A binder for this bacterial DUF7336 domain-containing protein faces a chemically mixed surface. The site spans strands and loops where acidic side chains and histidines sit among valines and aromatic rings. The problem is to cover the greasy parts without leaving nearby charges and backbone groups short of partners.

The target sequence: MNTVFLLHHVHEFDDGHEDVKLIGVFSTEAFARAAQQKVADLPGFRERPAGFSIDEHQVDDHIGWLEGYVTIQQVGE

The starting nanobody: QVQLQESGGGLVQPGGSLRLSCAASGRHFSLFSIGWFRQAPGKGREFVASISGNGITTDYTDSVKGRFTISRDNAKNTMYLQMNNLKPEDTATYYCARNRKPGRLLSEEDVGHWGQGTQVTVSS

Predicted structure:
Amino acid sequence: MNTVFLLHHVHEFDDGHEDVKLIGVFSTEAFARAAQQKVADLPGFRERPAGFSIDEHQVDDHIGWLEGYVTIQQVGE
Amino acid sequence: QVQLQESGGGLVQPGGSLRLSCAASGRHFSLFSIGWFRQAPGKGREFVASISGNGITTDYTDSVKGRFTISRDNAKNTMYLQMNNLKPEDTATYYCARNRKPGRLLSEEDVGHWGQGTQVTVSS
Repeated sequence: MNTVFLLHHVHEFDDGHEDVKLIGVFSTEAFARAAQQKVADLPGFRERPAGFSIDEHQVDDHIGWLEGYVTIQQVGE
Repeated sequence: QVQLQESGGGLVQPGGSLRLSCAASGRHFSLFSIGWFRQAPGKGREFVASISGNGITTDYTDSVKGRFTISRDNAKNTMYLQMNNLKPEDTATYYCARNRKPGRLLSEEDVGHWGQGTQVTVSS
């Protein structure tokens, strides 16, 4: 099995910022859709039903952060 | 807040090249497909190219295949369109577009955020 399905929910607020939740990772699209149905009527999700997405990802296909990262520190915060 | 700003447009002769850039703000850049649409005067906005969040999957409209190359640099929150062998029919305003949610970006209905556009004019 080299493919998984990620279920996300995106809620875009009135000021334009976004909240993105990874709800789960599933072996089949059918399992992802079942999970979506299970949470669709819960608070938050029911007010934004169009925010759900299921997208296919190849397992072991991609490595992110190949250049590493830099931490920026601010004094007094 | 997702904001998209295009640059790199201009006037070029047929056969020439241009490289468009789109700088994005906000979190989650690497989760979303991003791409280019274009609109010639008096015509509808049409899909040009898109690239998946991780940069592996690309899609192109037929008329630009082999001439245009889309790429992205997730560390810089920037997407690029290299346009080679430009033709007069490529003249349009080019818009950066990000998908409203994770998934493929192939049509206007997929778009959640638009840039303001950059003009590309191909004429002798």

Residues are numbered sequentially along each chain, not by an antibody scheme. Every structure and every shift in binding here is computed, not measured. Each variant is built on and compared with the best design so far, called the template.

## Variant 1: CDR1 and CDR2 together

Changing leucine 31 to aspartate, phenylalanine 32 to tyrosine and asparagine 54 to leucine leaves a weaker predicted binder. In the template, the binder's Phe32 rests against the target's Val10 and Val20, Leu31 grazes Val20, and Asn54 meets the target's His62. The variant has no reliable pose. Polar groups may be unwelcome beside the valines, but no single change can be blamed.

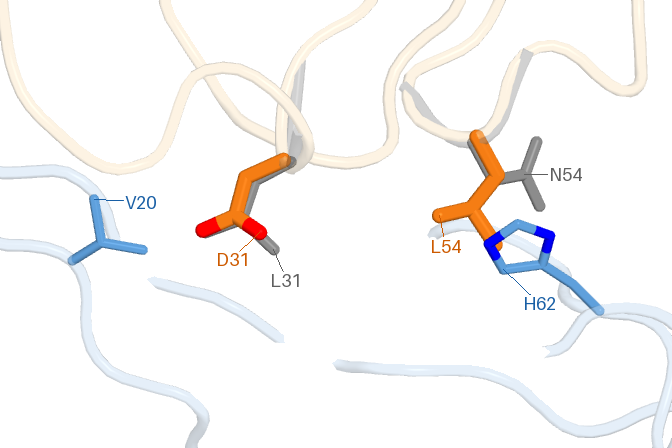
Asparagine 54 to leucine and leucine 31 to aspartate near target Val20 and His62, with the variant laid onto the earlier pose (old side chains gray, new ones orange, target residues blue). These views use one predicted model apiece and draw its polar contacts as dashes; a bond that most other predictions lack is treated as absent in the text.

## Variant 2: positions 56 and 100

With isoleucine 56 to valine and arginine 100 to tryptophan, predicted binding is on par with the template. The binder's Trp100 lies against the target's Ala50 and Gly51, where arginine only brushed Val10. But the shorter Val56 gives up most of isoleucine's contact with the target's Asp61 and His62, and binder Phe32 loses Val10. Gains and losses may cancel, and the template stays.

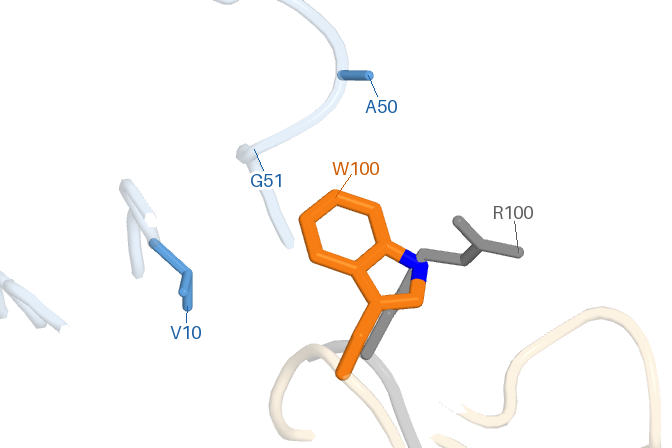
Arginine 100 to tryptophan, with target Val10, Ala50 and Gly51.

## Variant 3: polar side chains in CDR2

Consider serine 52 to lysine with isoleucine 56 to glutamine, a pair that improves predicted binding. The binder's Ser52 had no lasting partner, whereas lysine reaches a salt bridge with the target's Asp55 and a hydrogen bond to the Glu56 backbone. Binder Gln56 keeps contact with the target's His62 and bonds to the Gln58 backbone.

Long hydrogen-bond donors seem to suit this acidic stretch, even though binder His113 loses its bond to target Glu18. Both changes enter the template.

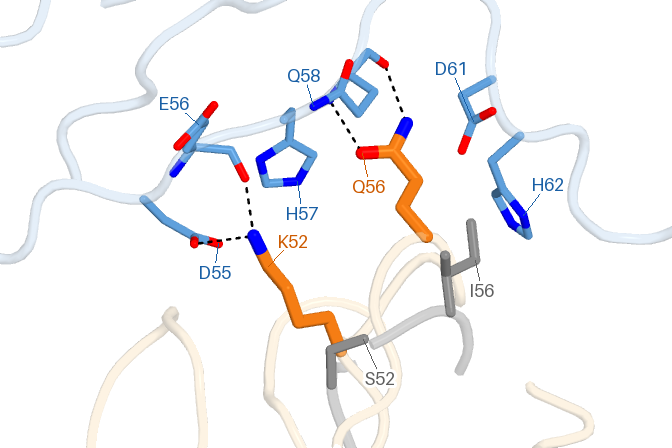
Isoleucine 56 to glutamine and serine 52 to lysine, with target Asp55, Glu56, Gln58 and His62.

## Variant 4: positions 52, 55 and 56

Changing lysine 52 to asparagine, glycine 55 to leucine and glutamine 56 to tryptophan makes a much weaker predicted binder, with no dependable pose. Asparagine cannot supply lysine's salt bridge to the target's Asp55, and the other two changes add bulk near the target's His62. Lost charge and crowding are both plausible causes.

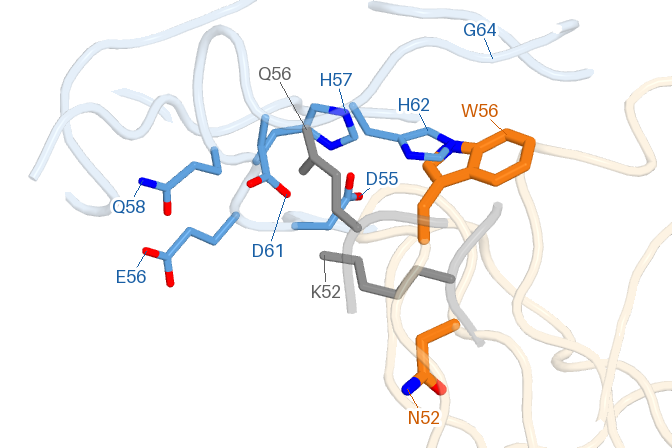
Glutamine 56 to tryptophan and lysine 52 to asparagine, with target Asp55, Glu56, Gln58 and His62.

## Variant 5: positions 54, 98 and 101

The variant with asparagine 54 to leucine, arginine 98 to lysine and lysine 101 to phenylalanine is predicted to bind more loosely than the template. In the template, binder Arg98 forms a salt bridge with target Glu18, and binder Lys101 bonds to the backbone of target Ala50 and Phe52. Phenylalanine cannot donate those bonds, and lysine may not match arginine's reach. Without a trustworthy pose, these remain guesses.

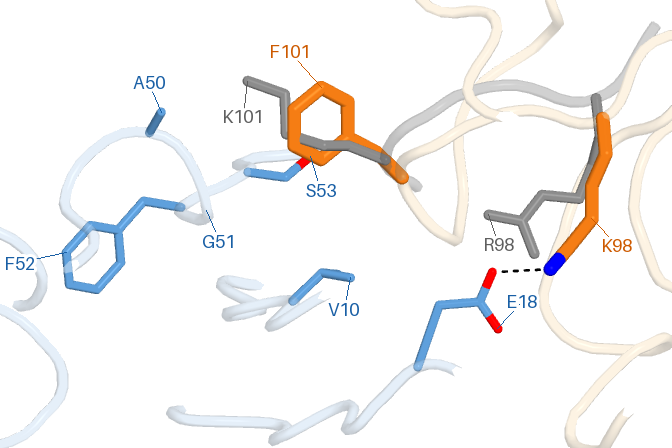
Lysine 101 to phenylalanine and arginine 98 to lysine, with target Glu18, Ala50 and Phe52.

## Variant 6: positions 32 and 55

Take phenylalanine 32 to valine with glycine 55 to arginine, which sharply worsens predicted binding and yields no clear pose. Valine is probably too short to cover the target's Val10 and Val20 as the ring does. Arginine, meanwhile, puts a long charged chain where glycine just skimmed the target's His62. Either could be responsible.

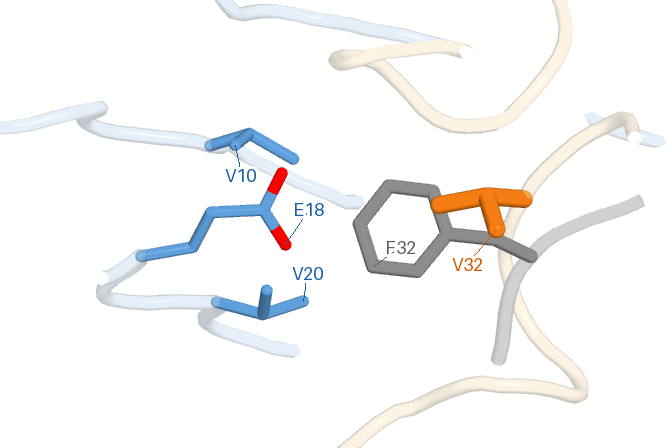
Phenylalanine 32 to valine, with target Val10, Glu18 and Val20.

## Variant 7: positions 32 and 54

Changing phenylalanine 32 to histidine and asparagine 54 to leucine gives a binder expected to be weaker. The binder's His32 only grazes the target's Glu18 and Val20, so the cover that phenylalanine gave both valines is largely gone. Binder Leu54 trades asparagine's hydrogen bond to target His57 for contact with target Gly64. The smaller, more polar ring looks a poor match for the valines.

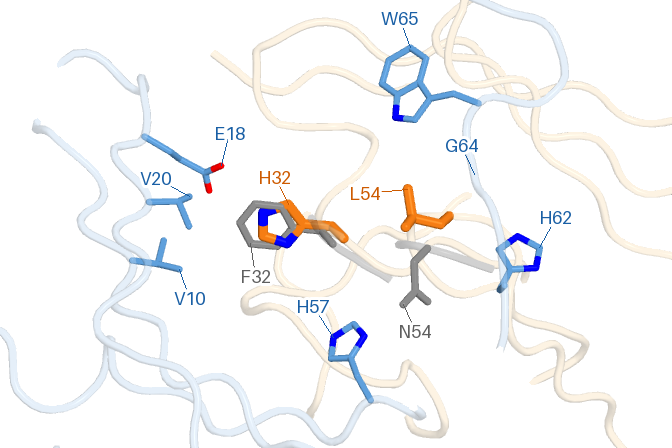
Asparagine 54 to leucine and phenylalanine 32 to histidine, with target Val10, Val20, His57 and Gly64.

## Variant 8: position 54 alone

With only asparagine 54 to leucine, predicted binding is tighter than the template's. Leucine gives up the bond to the target's His57, keeps its backbone hydrogen bond to His62 and settles against Gly64. Elsewhere, binder Ser30 gains contact with target Trp65, while binder Gln56 loses its bond to the target's Gln58 backbone.

The added packing apparently outweighs the lost bonds, and Leu54 joins the template. The comparison also pins the previous variant's decline on the binder's His32.

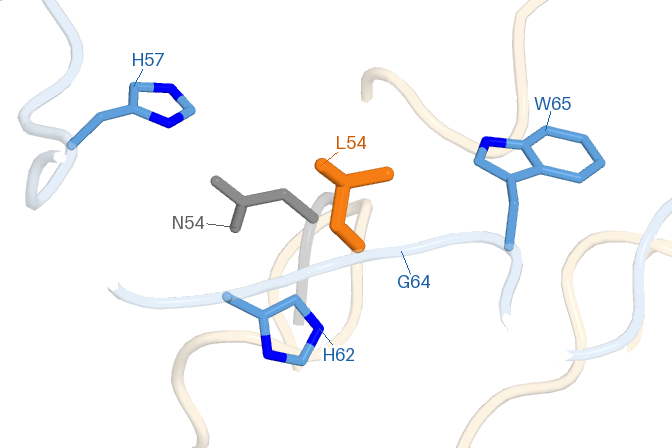
Asparagine 54 to leucine, with target His57, His62, Gly64 and Trp65.

## Variant 9: position 101 alone

Consider lysine 101 to leucine, which worsens predicted binding. Leucine nestles against the target's Val10, Gly51 and Ser53, but forfeits lysine's hydrogen bonds to the Ala50 and Phe52 backbone. The binder's Arg100 picks up the Ala50 bond, yet its His28 and Lys52 lose their bonds to the backbone of target Glu18 and Glu56. Here the new packing seems not to repay the polar losses, so the template stays.

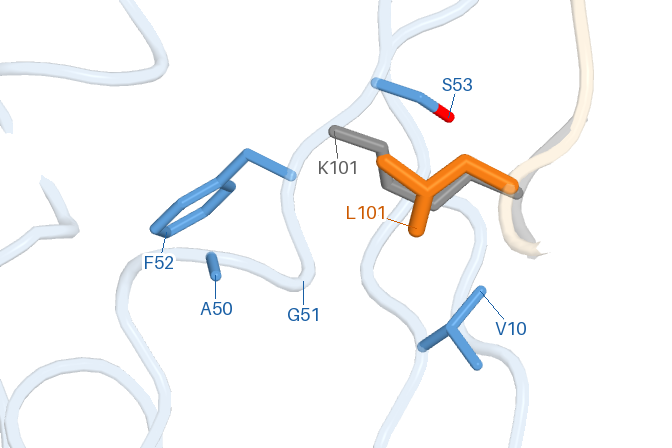
Lysine 101 to leucine, with target Val10, Ala50, Gly51, Phe52 and Ser53.

## Variant 10: three neighbours in CDR3

Changing lysine 101 to leucine, proline 102 to isoleucine and glycine 103 to alanine leaves a stronger predicted binder. Binder Leu101 makes the same contacts as in the previous variant. Binder Ile102 keeps proline's contact with target His8 and its backbone bond to Ser53, and also covers Val10. Binder Ala103 lightly touches the target's strand from Ser53 to Asp55.

Since leucine alone was unfavorable, the gain depends on one or both neighbours, perhaps through a more continuous nonpolar surface over the target's Val10. All three changes are carried forward.

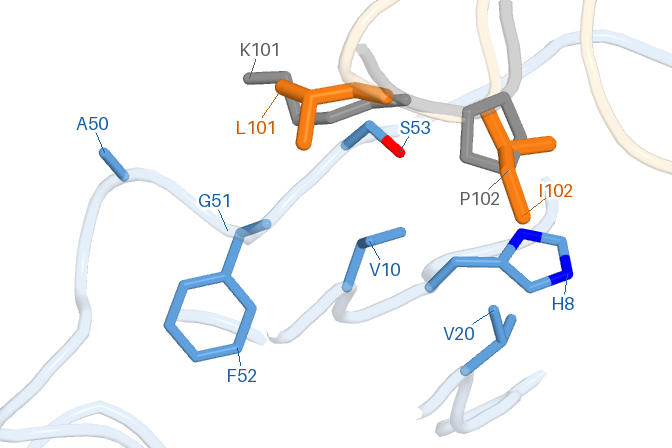
Lysine 101 to leucine and proline 102 to isoleucine, with target His8, Val10, Gly51 and Ser53.

## Variant 11: positions 54, 98 and 100

With leucine 54 to asparagine, arginine 98 to histidine and arginine 100 to tryptophan, modelled binding is far looser, and no convincing pose emerges. The first change reverses an earlier gain. Histidine, short and mostly neutral, is unlikely to keep the salt bridge to target Glu18, and tryptophan removes the arginine that bonded to the target's Ala50 backbone. Their shares of the loss cannot be separated.

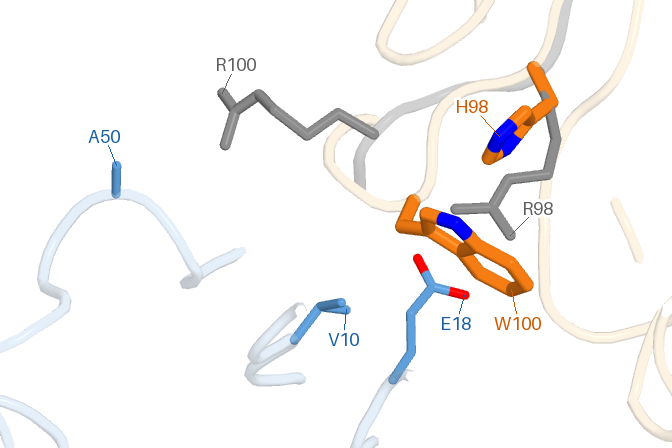
Arginine 100 to tryptophan and arginine 98 to histidine near target Val10, Glu18 and Ala50, with the variant laid onto the earlier pose.

## Variant 12: a methyl group at position 30

Next is serine 30 to threonine, which lowers predicted affinity. Both side chains lie against the target's Trp65, so the contacts do not explain the drop. Threonine's branch next to the backbone may suit this loop less well.

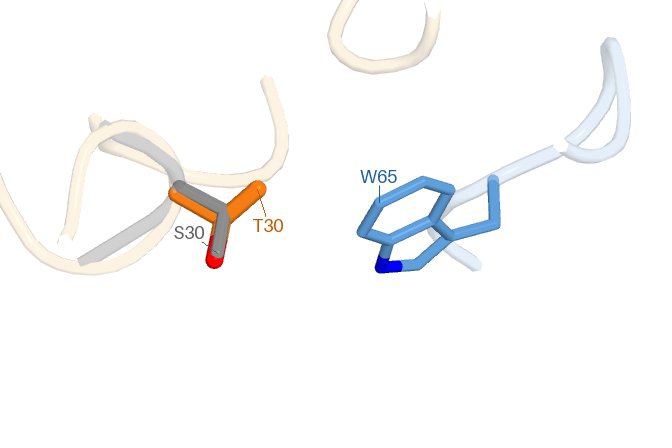
Serine 30 to threonine, with target Trp65.

## Variant 13: positions 30 and 101

Changing serine 30 to glycine and leucine 101 to proline makes a far weaker binder in the prediction. Binder Gly30 loses touch with the target's Trp65. Binder Pro101 only brushes the target's Ser53, abandoning Val10 and Gly51. A new hydrogen bond from binder His113 to target Glu12 apparently cannot offset the loss of packing at both spots.

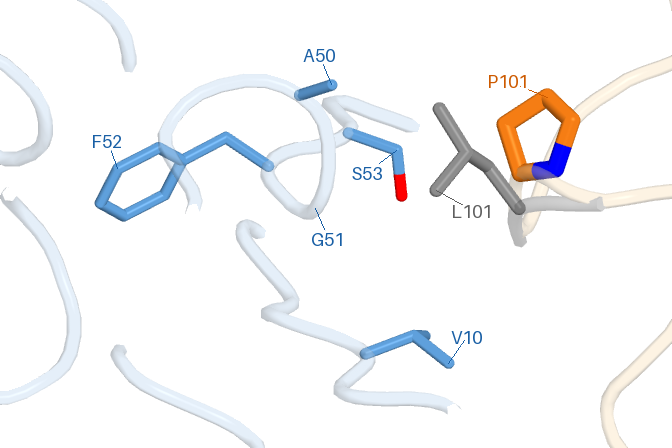
Leucine 101 to proline, with target Val10, Gly51 and Ser53.

## Variant 14: a change in each CDR

The combination of phenylalanine 32 to asparagine, lysine 52 to threonine and leucine 101 to glycine is predicted to bind much more loosely than the template. It has no reliable pose. It removes nonpolar side chains that cover the target's Val10, along with the charge paired with the target's Asp55, so several losses probably add up.

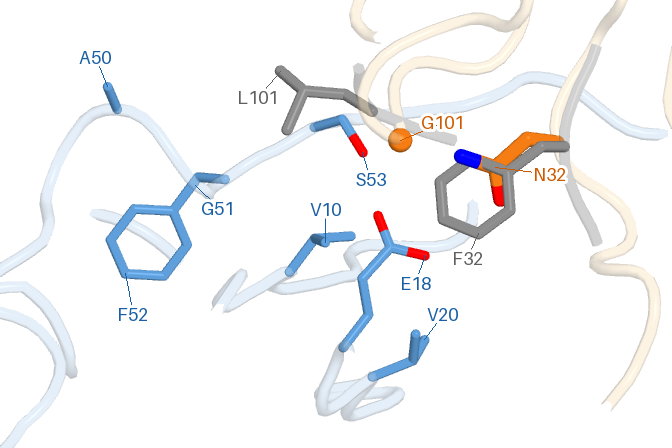
Leucine 101 to glycine and phenylalanine 32 to asparagine near target Val10, Val20 and Gly51, with the variant laid onto the earlier pose.

## Variant 15: a charge at position 30

Consider serine 30 to aspartate, which leaves predicted binding about the same. Aspartate sits against the target's Trp65 as serine does, and its charge finds no evident partner. Like serine, it is unbranched at the first side-chain carbon, which may be why it is tolerated better than threonine. The template keeps serine.

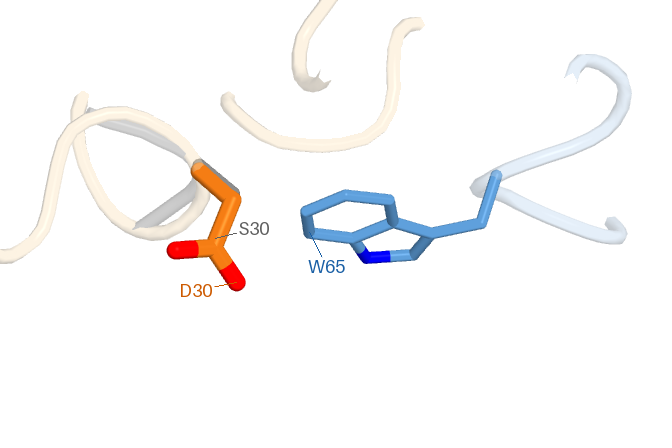
Serine 30 to aspartate, with target Trp65.

## Variant 16: a ring at position 54

Changing leucine 54 to tyrosine leaves a weaker predicted binder. Tyrosine lies against the target's Leu6 and His8 and hydrogen-bonds to His8, while binder Gln56 gains a bond to target His62. However, leucine's backbone bond to His62 and its contact with Gly64 disappear. The larger ring may not fit leucine's place, and its new contacts seem a poor exchange.

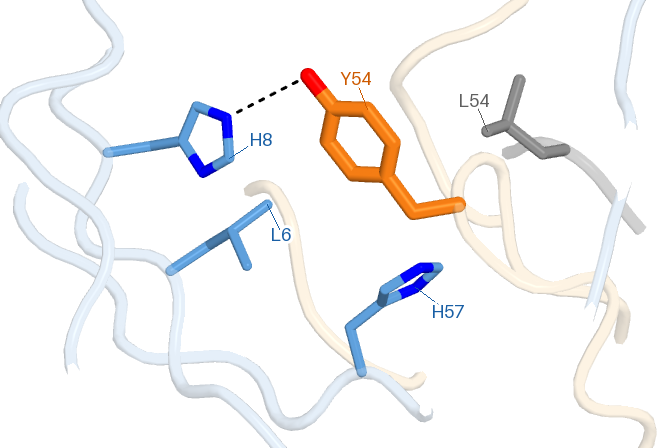
Leucine 54 to tyrosine, with target Leu6, His8 and His57, and the old binder laid onto the new pose.

## Variant 17: positions 28, 54 and 55

With histidine 28 to methionine, leucine 54 to valine and glycine 55 to glutamine, predicted binding is far looser than the template's. Binder Met28 loses histidine's bond to the target's Glu18 backbone and only skims Val20. Binder Val54 meets target His57 instead of His62 and Gly64, while binder Gln55 contacts target His57 and bonds to the Gln58 backbone. CDR2 appears to have shifted away from its favored seat, though no one change is isolated.

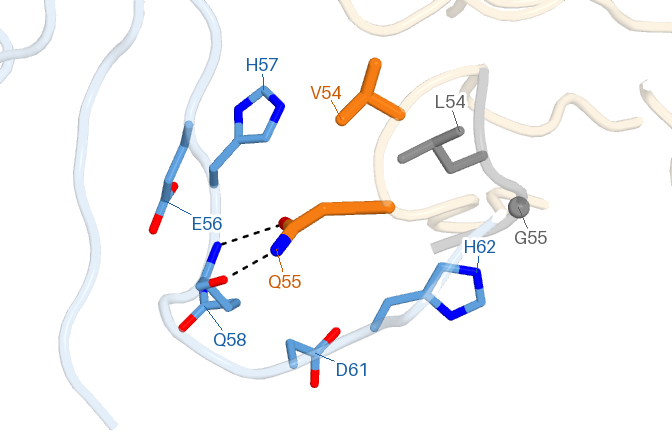
Glycine 55 to glutamine and leucine 54 to valine, with target His57, Gln58 and His62, and the old binder laid onto the new pose.

## Variant 18: position 100 alone

Take arginine 100 to lysine, which has little effect on predicted binding. Lysine drops arginine's hydrogen bond to the target's Ala50 backbone and only grazes Val10, suggesting that this bond contributes little. The template keeps arginine.

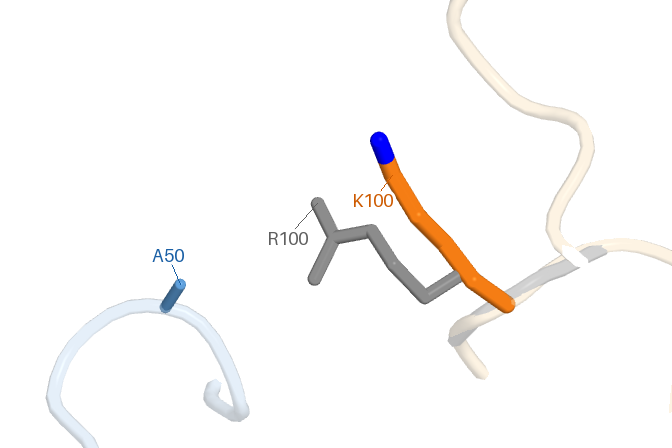
Arginine 100 to lysine, with target Ala50.

## What the target wants

The best design overall is variant 10: QVQLQESGGGLVQPGGSLRLSCAASGRHFSLFSIGWFRQAPGKGREFVASIKGLGQTTDYTDSVKGRFTISRDNAKNTMYLQMNNLKPEDTATYYCARNRLIARLLSEEDVGHWGQGTQVTVSS

It differs from the start by carrying Lys52, Leu54, Gln56, Leu101, Ile102 and Ala103. It is predicted to bind far better, and its modelled interface is a confident one.

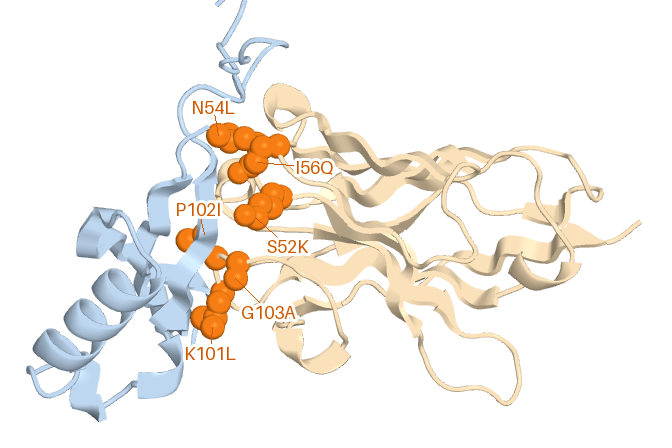
The whole final complex, with the target pale blue, the binder pale orange and side chains that differ from the start as orange spheres.

The predictions favor nonpolar cover for the target's Val10 and Val20, supplied by the binder's Phe32, Leu101 and Ile102, with Leu31 alongside. Leucine at 101 is favored only together with its changed neighbours. At binder position 54, leucine is preferred to asparagine or tyrosine, lying against the target's Gly64 while its backbone bonds to His62.

Around that packing, the favored design pairs long positive side chains with acids: binder Lys52 with target Asp55, and binder Arg98 with target Glu18. Binder His28 bonds to the target's Glu18 backbone, and binder Gln56 rests against target His62. These positions were only changed in combination, so their individual worth is less certain. Binder position 100 accepts arginine or lysine, and position 30 accepts serine or aspartate against the target's Trp65.

The predictions argue against a polar ring at binder position 32 and threonine at 30. Variants that shrink the side chain at 32, put proline or glycine at 101, or replace Gly55 also fare much worse, though always with other changes present. What the models favor is a well-covered valine patch and a snug fit against the target's His62 loop, flanked by salt bridges.